The binder covered a patch of a HicA family toxin, from a type II toxin-antitoxin system, where a helix lay beside several strands and their connecting loops. This surface mixed positively charged lysines and arginines with small polar groups and a few hydrophobic side chains. The starting design, a minibinder of 73 residues, met it with two helices and the loop between them.

Target sequence: MLRPLPYREVRRKLEAAGFVFYSQKGSHVKFIRKDGGNIRTVIVPAHKEIAVGTLRSILRQAGIAPEDFNEL

Starting binder sequence: SRERREALAELRYLLSLAKDALATLESGRPDREFIRDAVQVAKQHLPQVPDVGPEAAELRRRVEAIVAFLEAN

Folding the sequences together gives this model.
Amino acid sequence: MLRPLPYREVRRKLEAAGFVFYSQKGSHVKFIRKDGGNIRTVIVPAHKEIAVGTLRSILRQAGIAPEDFNEL
Amino acid sequence: SRERREALAELRYLLSLAKDALATLESGRPDREFIRDAVQVAKQHLPQVPDVGPEAAELRRRVEAIVAFLEAN
Repeated sequence: MLRPLPYREVRRKLEAAGFVFYSQKGSHVKFIRKDGGNIRTVIVPAHKEIAVGTLRSILRQAGIAPEDFNEL
Repeated sequence: SRERREALAELRYLLSLAKDALATLESGRPDREFIRDAVQVAKQHLPQVPDVGPEAAELRRRVEAIVAFLEAN
């Protein structure tokens, strides 16, 4: 089950899943991962705590199942 | 309810993202890559957020309005 997480933990898990920092615009940080011939993009708010609803959107962007994310 | 709280949080995230895209569009040096990314995220995810009442409907409408404006400019 997903729970709210600090931005730092969300970043760590995304990096463990192969995403790398790409850029930041305002309060939003862009991470990318190369998926075969495509680039997958995830945009994360740089908030102290990232709410579960926001995490669901982030995980959909990342293509990561919640249960796999929890294990990272 | 958990469903309502999570839906509202996602809508607020999408709205915040759309607002940052609008801000850069209206600046003297728009970041077109960021705008494209923000529009893509909103269009892919907004239909998947459940309808959990009038507050959610209002947030959805605001996101949709900004996205439409971004696409036209």

All structures and binding changes came from a computational model's assessment of each variant's interface, and none was measured. Each candidate was made from the current lead, initially the starting design, and compared with it.

## Candidate 1: Leu17Tyr

Leu17Tyr, in the binder's first helix, was predicted to destabilize the complex greatly. Leucine had rested against target His28 and Ile43, whereas the tyrosine variant could not be placed reliably on the target. A larger, hydroxyl-tipped ring may not have fitted that space.

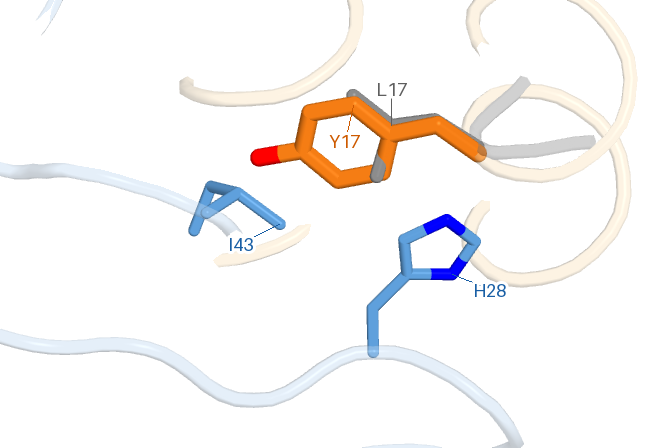
Leu17Tyr near target His28 and Ile43, with the old side chain in gray, the new one in orange and target residues in blue. Dashes in these pictures mark polar contacts in a single prediction; the description keeps to bonds found in a majority of the models.

## Candidate 2: Tyr13Ile

With Tyr13Ile, computed binding fell sharply. From the first helix, tyrosine had contacted target Pro45, Thr54 and Ser57 and hydrogen-bonded to Gln61 and the Ile43 backbone. Isoleucine, shorter and without a hydroxyl, probably could not replace that network, although no dependable bound structure emerged to confirm this.

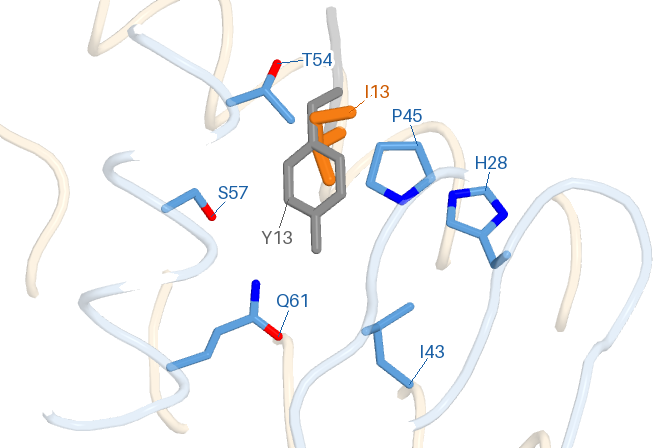
Tyr13Ile among target His28, Ile43, Pro45, Thr54, Ser57 and Gln61.

## Candidate 3: Thr24Glu + Asp37Ser

Thr24Glu + Asp37Ser was predicted to stabilize the complex and became the current lead. On the first helix, Thr24 had made no lasting contact, but glutamate lay against target Lys25 and formed a salt bridge with it. On the second, Ser37 replaced aspartate's salt bridge to target Lys30 with a hydrogen bond and close packing. Binder Val41 also gained contact with target Ile43. Because the mutations came together, neither could be credited alone.

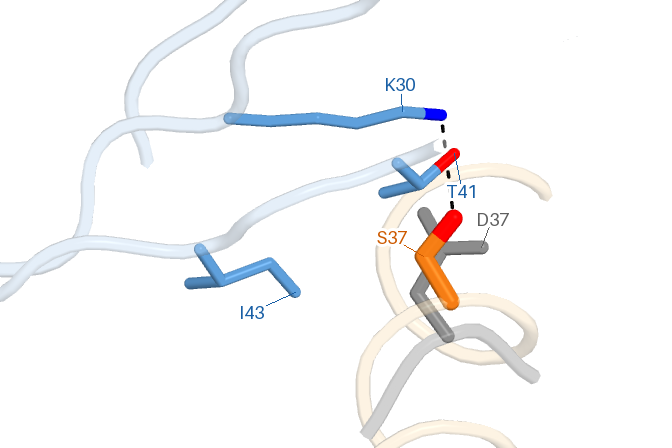
Asp37Ser beside target Lys30, Thr41 and Ile43.

## Candidate 4: Glu10Met

The Glu10Met candidate was predicted to bind far more weakly. Methionine preserved this first-helix position's contact with target Ser57 but lost the salt bridge to target Arg60. Its similar reach apparently could not make up for the missing charge.

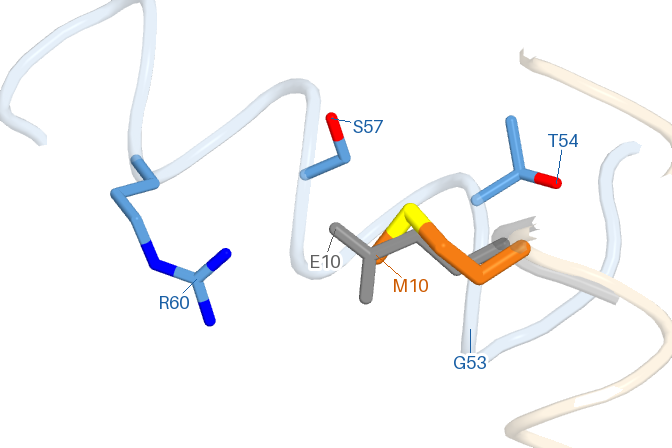
Glu10Met with target Gly53, Thr54, Ser57 and Arg60.

## Candidate 5: Glu33Asp

Glu33Asp, in the second helix, raised computed binding and was carried forward. In the preceding lead, glutamate had leaned on target Tyr22 and hydrogen-bonded to it. Aspartate instead formed a salt bridge with target Lys30, while binder Phe34 regained contact with target His28. Shortening the side chain by one carbon seemed to put the same charge in a more useful place.

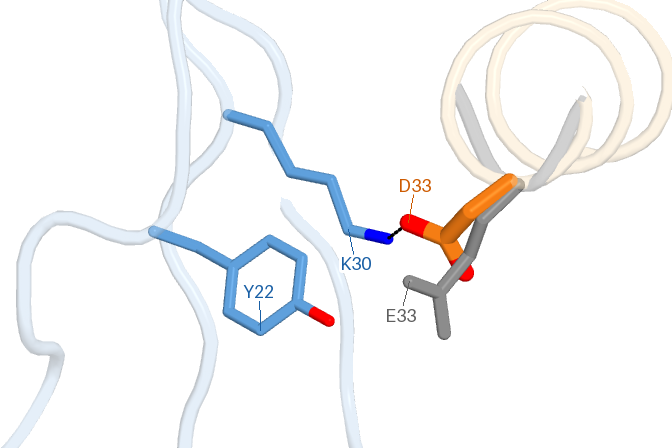
Glu33Asp near target Tyr22 and Lys30.

## Candidate 6: Tyr13Gln

Tyr13Gln was predicted to destabilize the complex. Glutamine gave up tyrosine's hydrogen bonds to target Ile43 and Gln61, bonding instead to Thr54 and the Glu49 backbone and touching His47. The binder shifted, and its Glu6 lost a salt bridge to target Arg56. The new polar contacts evidently did not repay the loss of the original arrangement.

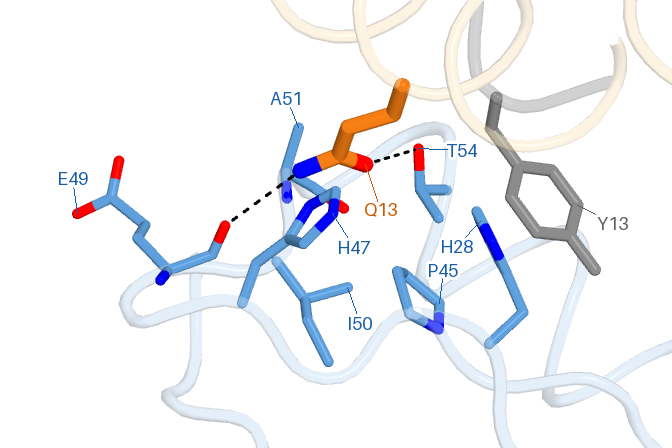
Tyr13Gln with target Pro45, His47, Glu49 and Thr54.

## Candidate 7: Glu10Gln

Computed binding dropped steeply with Glu10Gln. The amide hydrogen-bonded to target Arg60 and touched Gly53, but glutamate's salt bridge and its contacts with target Ser57 were gone. Since the two side chains were nearly identical in shape, this result, like that for methionine, pointed to a need for negative charge.

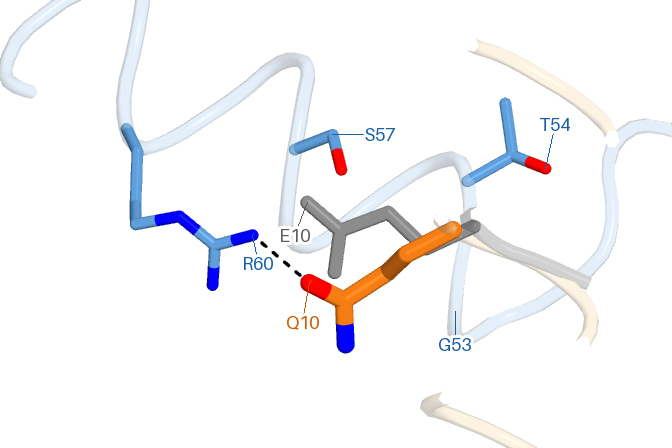
Glu10Gln beside target Gly53, Thr54, Ser57 and Arg60.

## Candidate 8: Phe34Gln

Phe34Gln, in the second helix, was predicted to weaken binding greatly. The phenyl ring had lain against both Lys25 and His28 of the target, while glutamine reached only the lysine. Binder Glu24 also stopped packing against that lysine. A flexible amide was probably a poor substitute for a broad aromatic face.

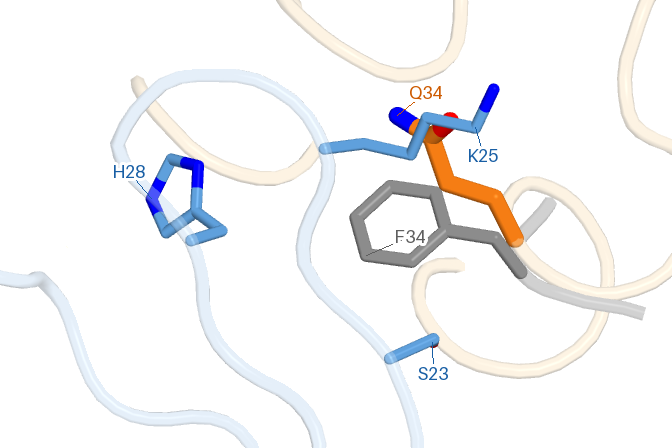
Phe34Gln near target Ser23, Lys25 and His28.

## Candidate 9: Asp31Glu

Asp31Glu, in the loop between the binder's helices, was predicted to destabilize the complex severely. Both acids touched target Lys25 and formed a salt bridge with it. Elsewhere, the backbone of binder Ala9 gained a hydrogen bond to target Thr54, and binder Gln48 lost contact with target Arg60. These small differences did not explain so large a decline.

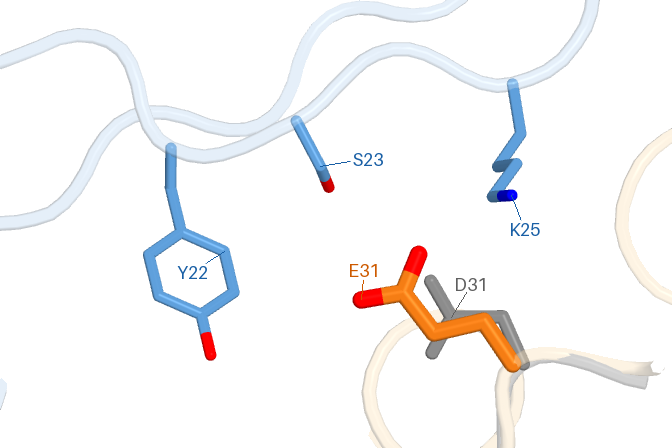
Asp31Glu with target Tyr22, Ser23 and Lys25.

## Candidate 10: Tyr13Thr

The Tyr13Thr candidate was predicted to bind more weakly. Threonine retained contact with target Pro45 and hydrogen-bonded to His47, but lost the bonds to Ile43 and Gln61. Binder Glu6 again parted from target Arg56. Taken with isoleucine and glutamine, this suggested that smaller side chains could not span the target's strand and helix as tyrosine did.

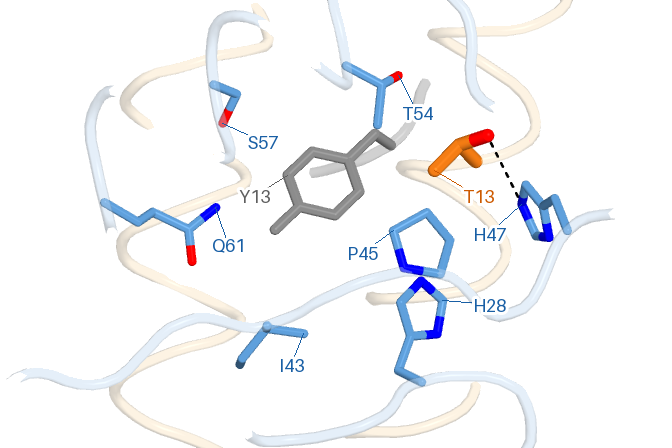
Tyr13Thr among target Ile43, Pro45, His47, Thr54 and Gln61.

## Candidate 11: Phe34Trp

Phe34Trp left computed binding essentially unchanged and was not adopted. Tryptophan kept phenylalanine's contacts with target Lys25 and His28 and extended to Lys30. Set beside the glutamine result, this implied that either aromatic ring served the site, with no clear reward for extra size.

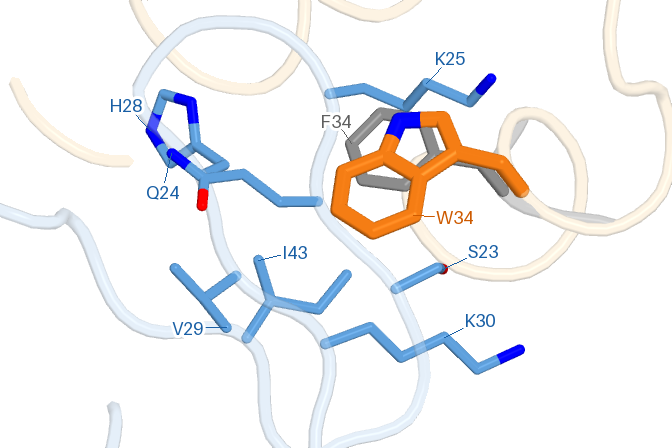
Phe34Trp beside target Lys25, His28, Lys30 and Ile43.

## Candidate 12: Asp33Asn

With Asp33Asn, computed binding went down. Aspartate's salt bridge to target Lys30 disappeared, and asparagine only grazed that lysine and target Tyr22. The earlier benefit of aspartate therefore seemed to depend on its charge as well as its short reach.

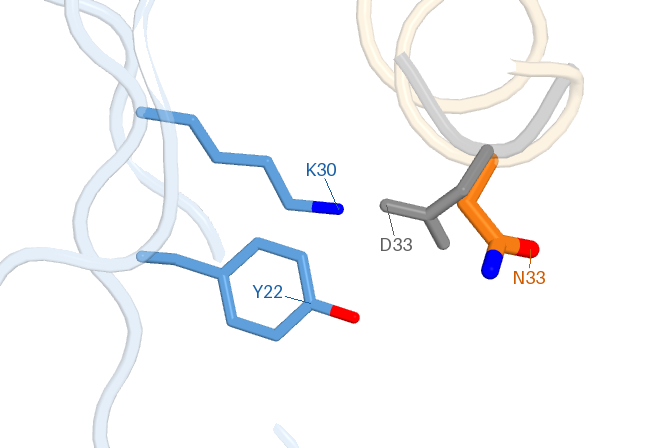
Asp33Asn near target Tyr22 and Lys30.

## Candidate 13: His45Glu

The His45Glu candidate was predicted to bind more tightly and became the current lead. Histidine, on the second helix, had rested against target Arg60 and Gln61. Glutamate kept the Gln61 contact, hydrogen-bonded to target Ser57 and formed a salt bridge with Arg60. That arginine now paired with both Glu10 and Glu45 of the binder, an arrangement plausibly suited to its broad, positively charged guanidinium group.

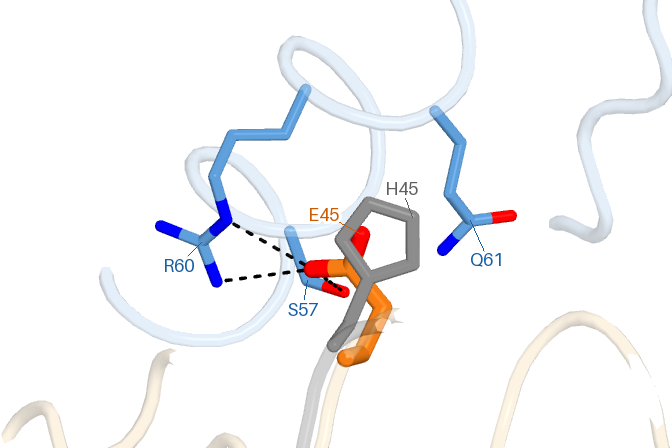
His45Glu with target Ser57, Arg60 and Gln61.

## Candidate 14: Glu24Tyr + Val41Gln

Glu24Tyr + Val41Gln was predicted to destabilize the complex greatly. Tyrosine exchanged the salt bridge to target Lys25 for hydrogen bonds to the backbone of Lys25 and Gly26. On the second helix, glutamine kept valine's contacts with target Ile43 and Gln61 and added a hydrogen bond to the Ile43 backbone. Binder Tyr13, however, lost its contact with target Ser57 and its bond to Gln61. Disturbing that tyrosine may have outweighed the new bonds, though neither mutation was tested alone.

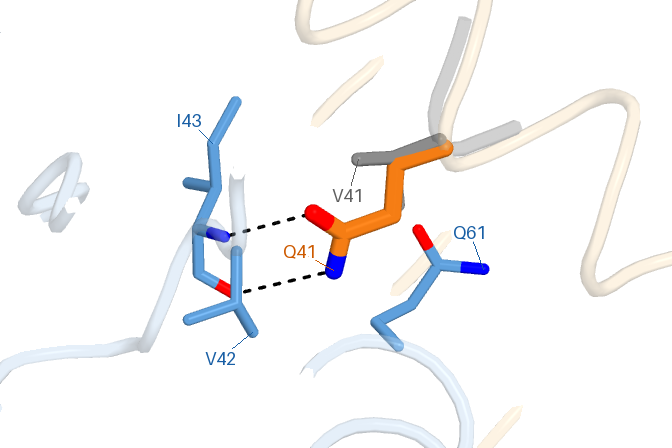
Val41Gln beside target Val42, Ile43 and Gln61.

## Candidate 15: Glu10Ser + Glu45Arg

Computed binding fell heavily with Glu10Ser + Glu45Arg. Both glutamates had formed salt bridges with target Arg60. Serine now hydrogen-bonded to the backbone of target Gly53, while the new arginine kept a bond to target Ser57 but brought positive charge close to Arg60. Lost attraction and added repulsion probably both contributed, in unknown shares.

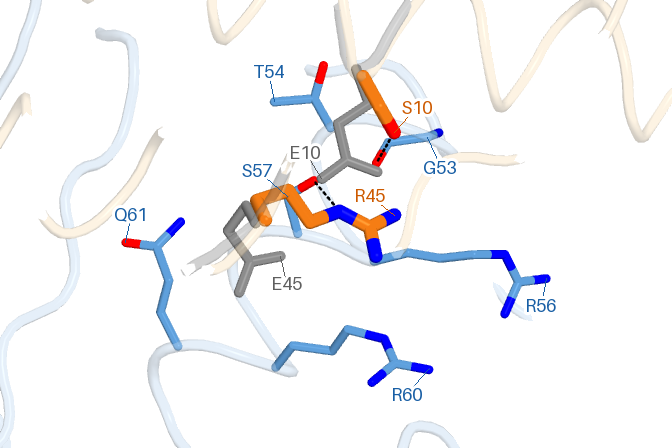
Glu10Ser + Glu45Arg with target Gly53, Arg56, Ser57, Arg60 and Gln61.

## Candidate 16: Ala9Leu + Ser16Tyr

Ala9Leu + Ser16Tyr, both in the first helix, gave a design predicted to bind much more weakly. Leucine touched target Ala51 but lacked alanine's backbone hydrogen bond to target Thr54. Serine had only brushed target Ser27 and His28, and tyrosine scarcely met His28. The salt bridge from binder Asp33 to target Lys30 was also lost. The added bulk may have altered how the binder sat, but the two effects could not be separated.

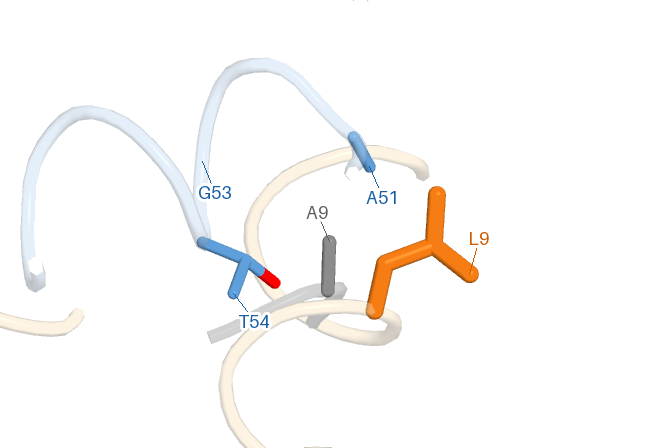
Ala9Leu near target Ala51, Gly53 and Thr54.

## Candidate 17: Glu24Asp

Glu24Asp made no appreciable difference to computed binding, so the current lead kept glutamate. Aspartate preserved both the packing and the salt bridge with target Lys25. Binder Asp31 lost its own bridge to that lysine, suggesting that two acidic partners were not required there.

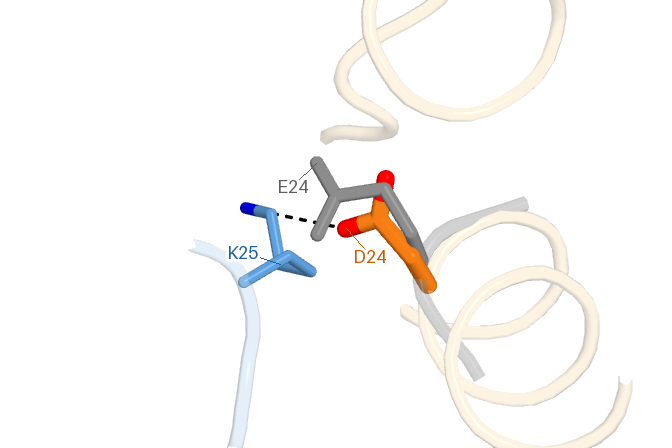
Glu24Asp beside target Lys25.

## Candidate 18: Ser37Trp

Ser37Trp was predicted to destabilize the complex strongly. Serine had hydrogen-bonded to target Lys30, whereas tryptophan lay against target Thr41 and Ile43. Along the second helix, binder Asp33 lost its salt bridge, Val41 its contact with target Ile43, and Glu45 its hydrogen bond to target Ser57. The large indole ring appeared to make room for itself at its neighbours' expense.

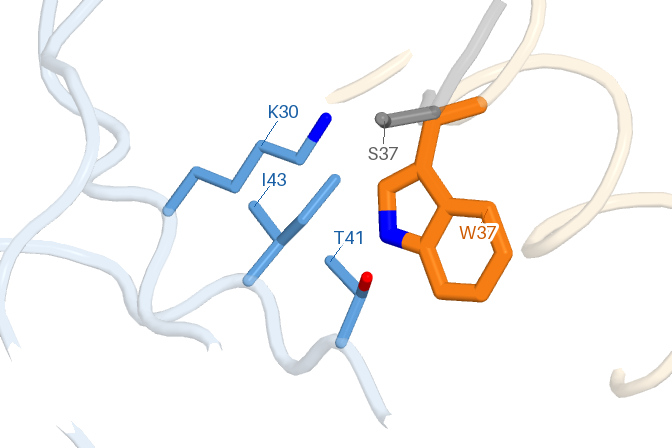
Ser37Trp with target Lys30, Thr41 and Ile43.

## Candidate 19: Glu24Leu

Computed binding held roughly steady with Glu24Leu, which was not retained. Leucine lay against target Lys25 as glutamate had, but could form no salt bridge. Charge thus seemed dispensable at this position, perhaps because contact with the lysine's hydrocarbon stem served equally well.

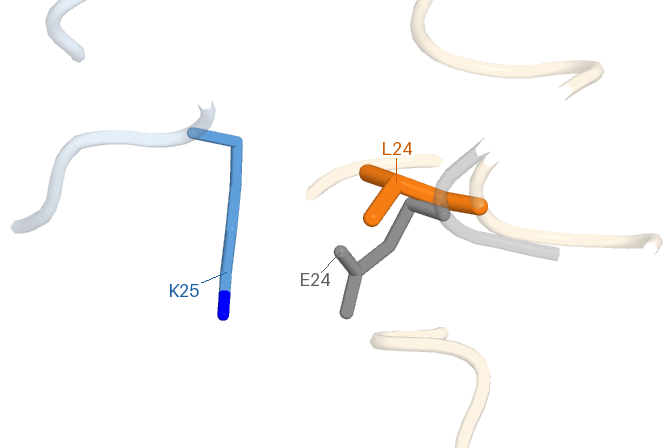
Glu24Leu near target Lys25.

## The resulting design

The best design overall was candidate 13, which carried Thr24Glu + Glu33Asp + Asp37Ser + His45Glu. It was predicted to bind far more tightly than the starting design, and its interface was modelled with confidence.

Final binder sequence: SRERREALAELRYLLSLAKDALAELESGRPDRDFIRSAVQVAKQELPQVPDVGPEAAELRRRVEAIVAFLEAN

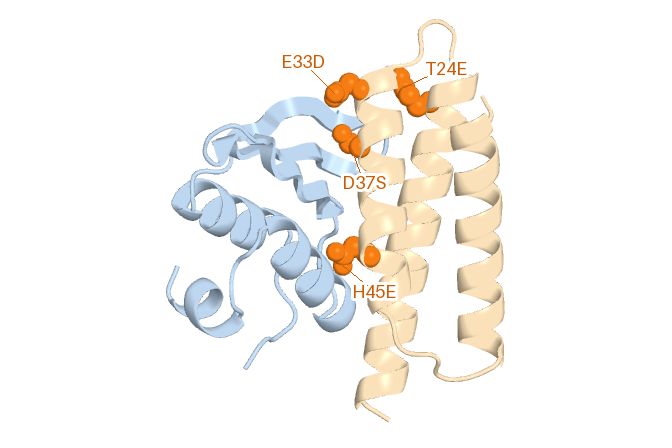
The whole final complex, with the target in pale blue, the binder in pale orange and side chains that differ from the start as orange spheres.

## What the predictions favored

At the centre of the interface, the predictions favored tyrosine at binder position 13, where it linked the target's Ile43 backbone to Gln61 and covered Pro45, Thr54 and Ser57. All three replacements lowered computed binding. Nearby, they favored leucine over tyrosine at binder position 17, and an aromatic ring, phenylalanine or tryptophan, at position 34 against target Lys25 and His28.

Around this core, they favored precisely placed acids: binder Glu10 and Glu45 for target Arg60, and binder Asp33 for target Lys30. Aspartate was also preferred to glutamate at binder position 31, for reasons the contacts left unclear. Position 24 was more tolerant, accepting glutamate, aspartate or leucine beside target Lys25. Binder Glu6 and Asp20 engaged target Arg56 and His28, respectively, but were never varied.

The changes to avoid were neutralizing the acids at binder positions 10 and 33, shrinking Tyr13, and putting a bulky ring in place of Leu17 or the small, polar Ser37. Paired mutations argued, less conclusively, against positive charge near target Arg60, larger residues at binder positions 9 and 16, and glutamine in place of Val41. Added contacts were no guarantee of a predicted gain, and the favored designs kept the aromatic core intact while matching acids of the appropriate length to the target's basic side chains.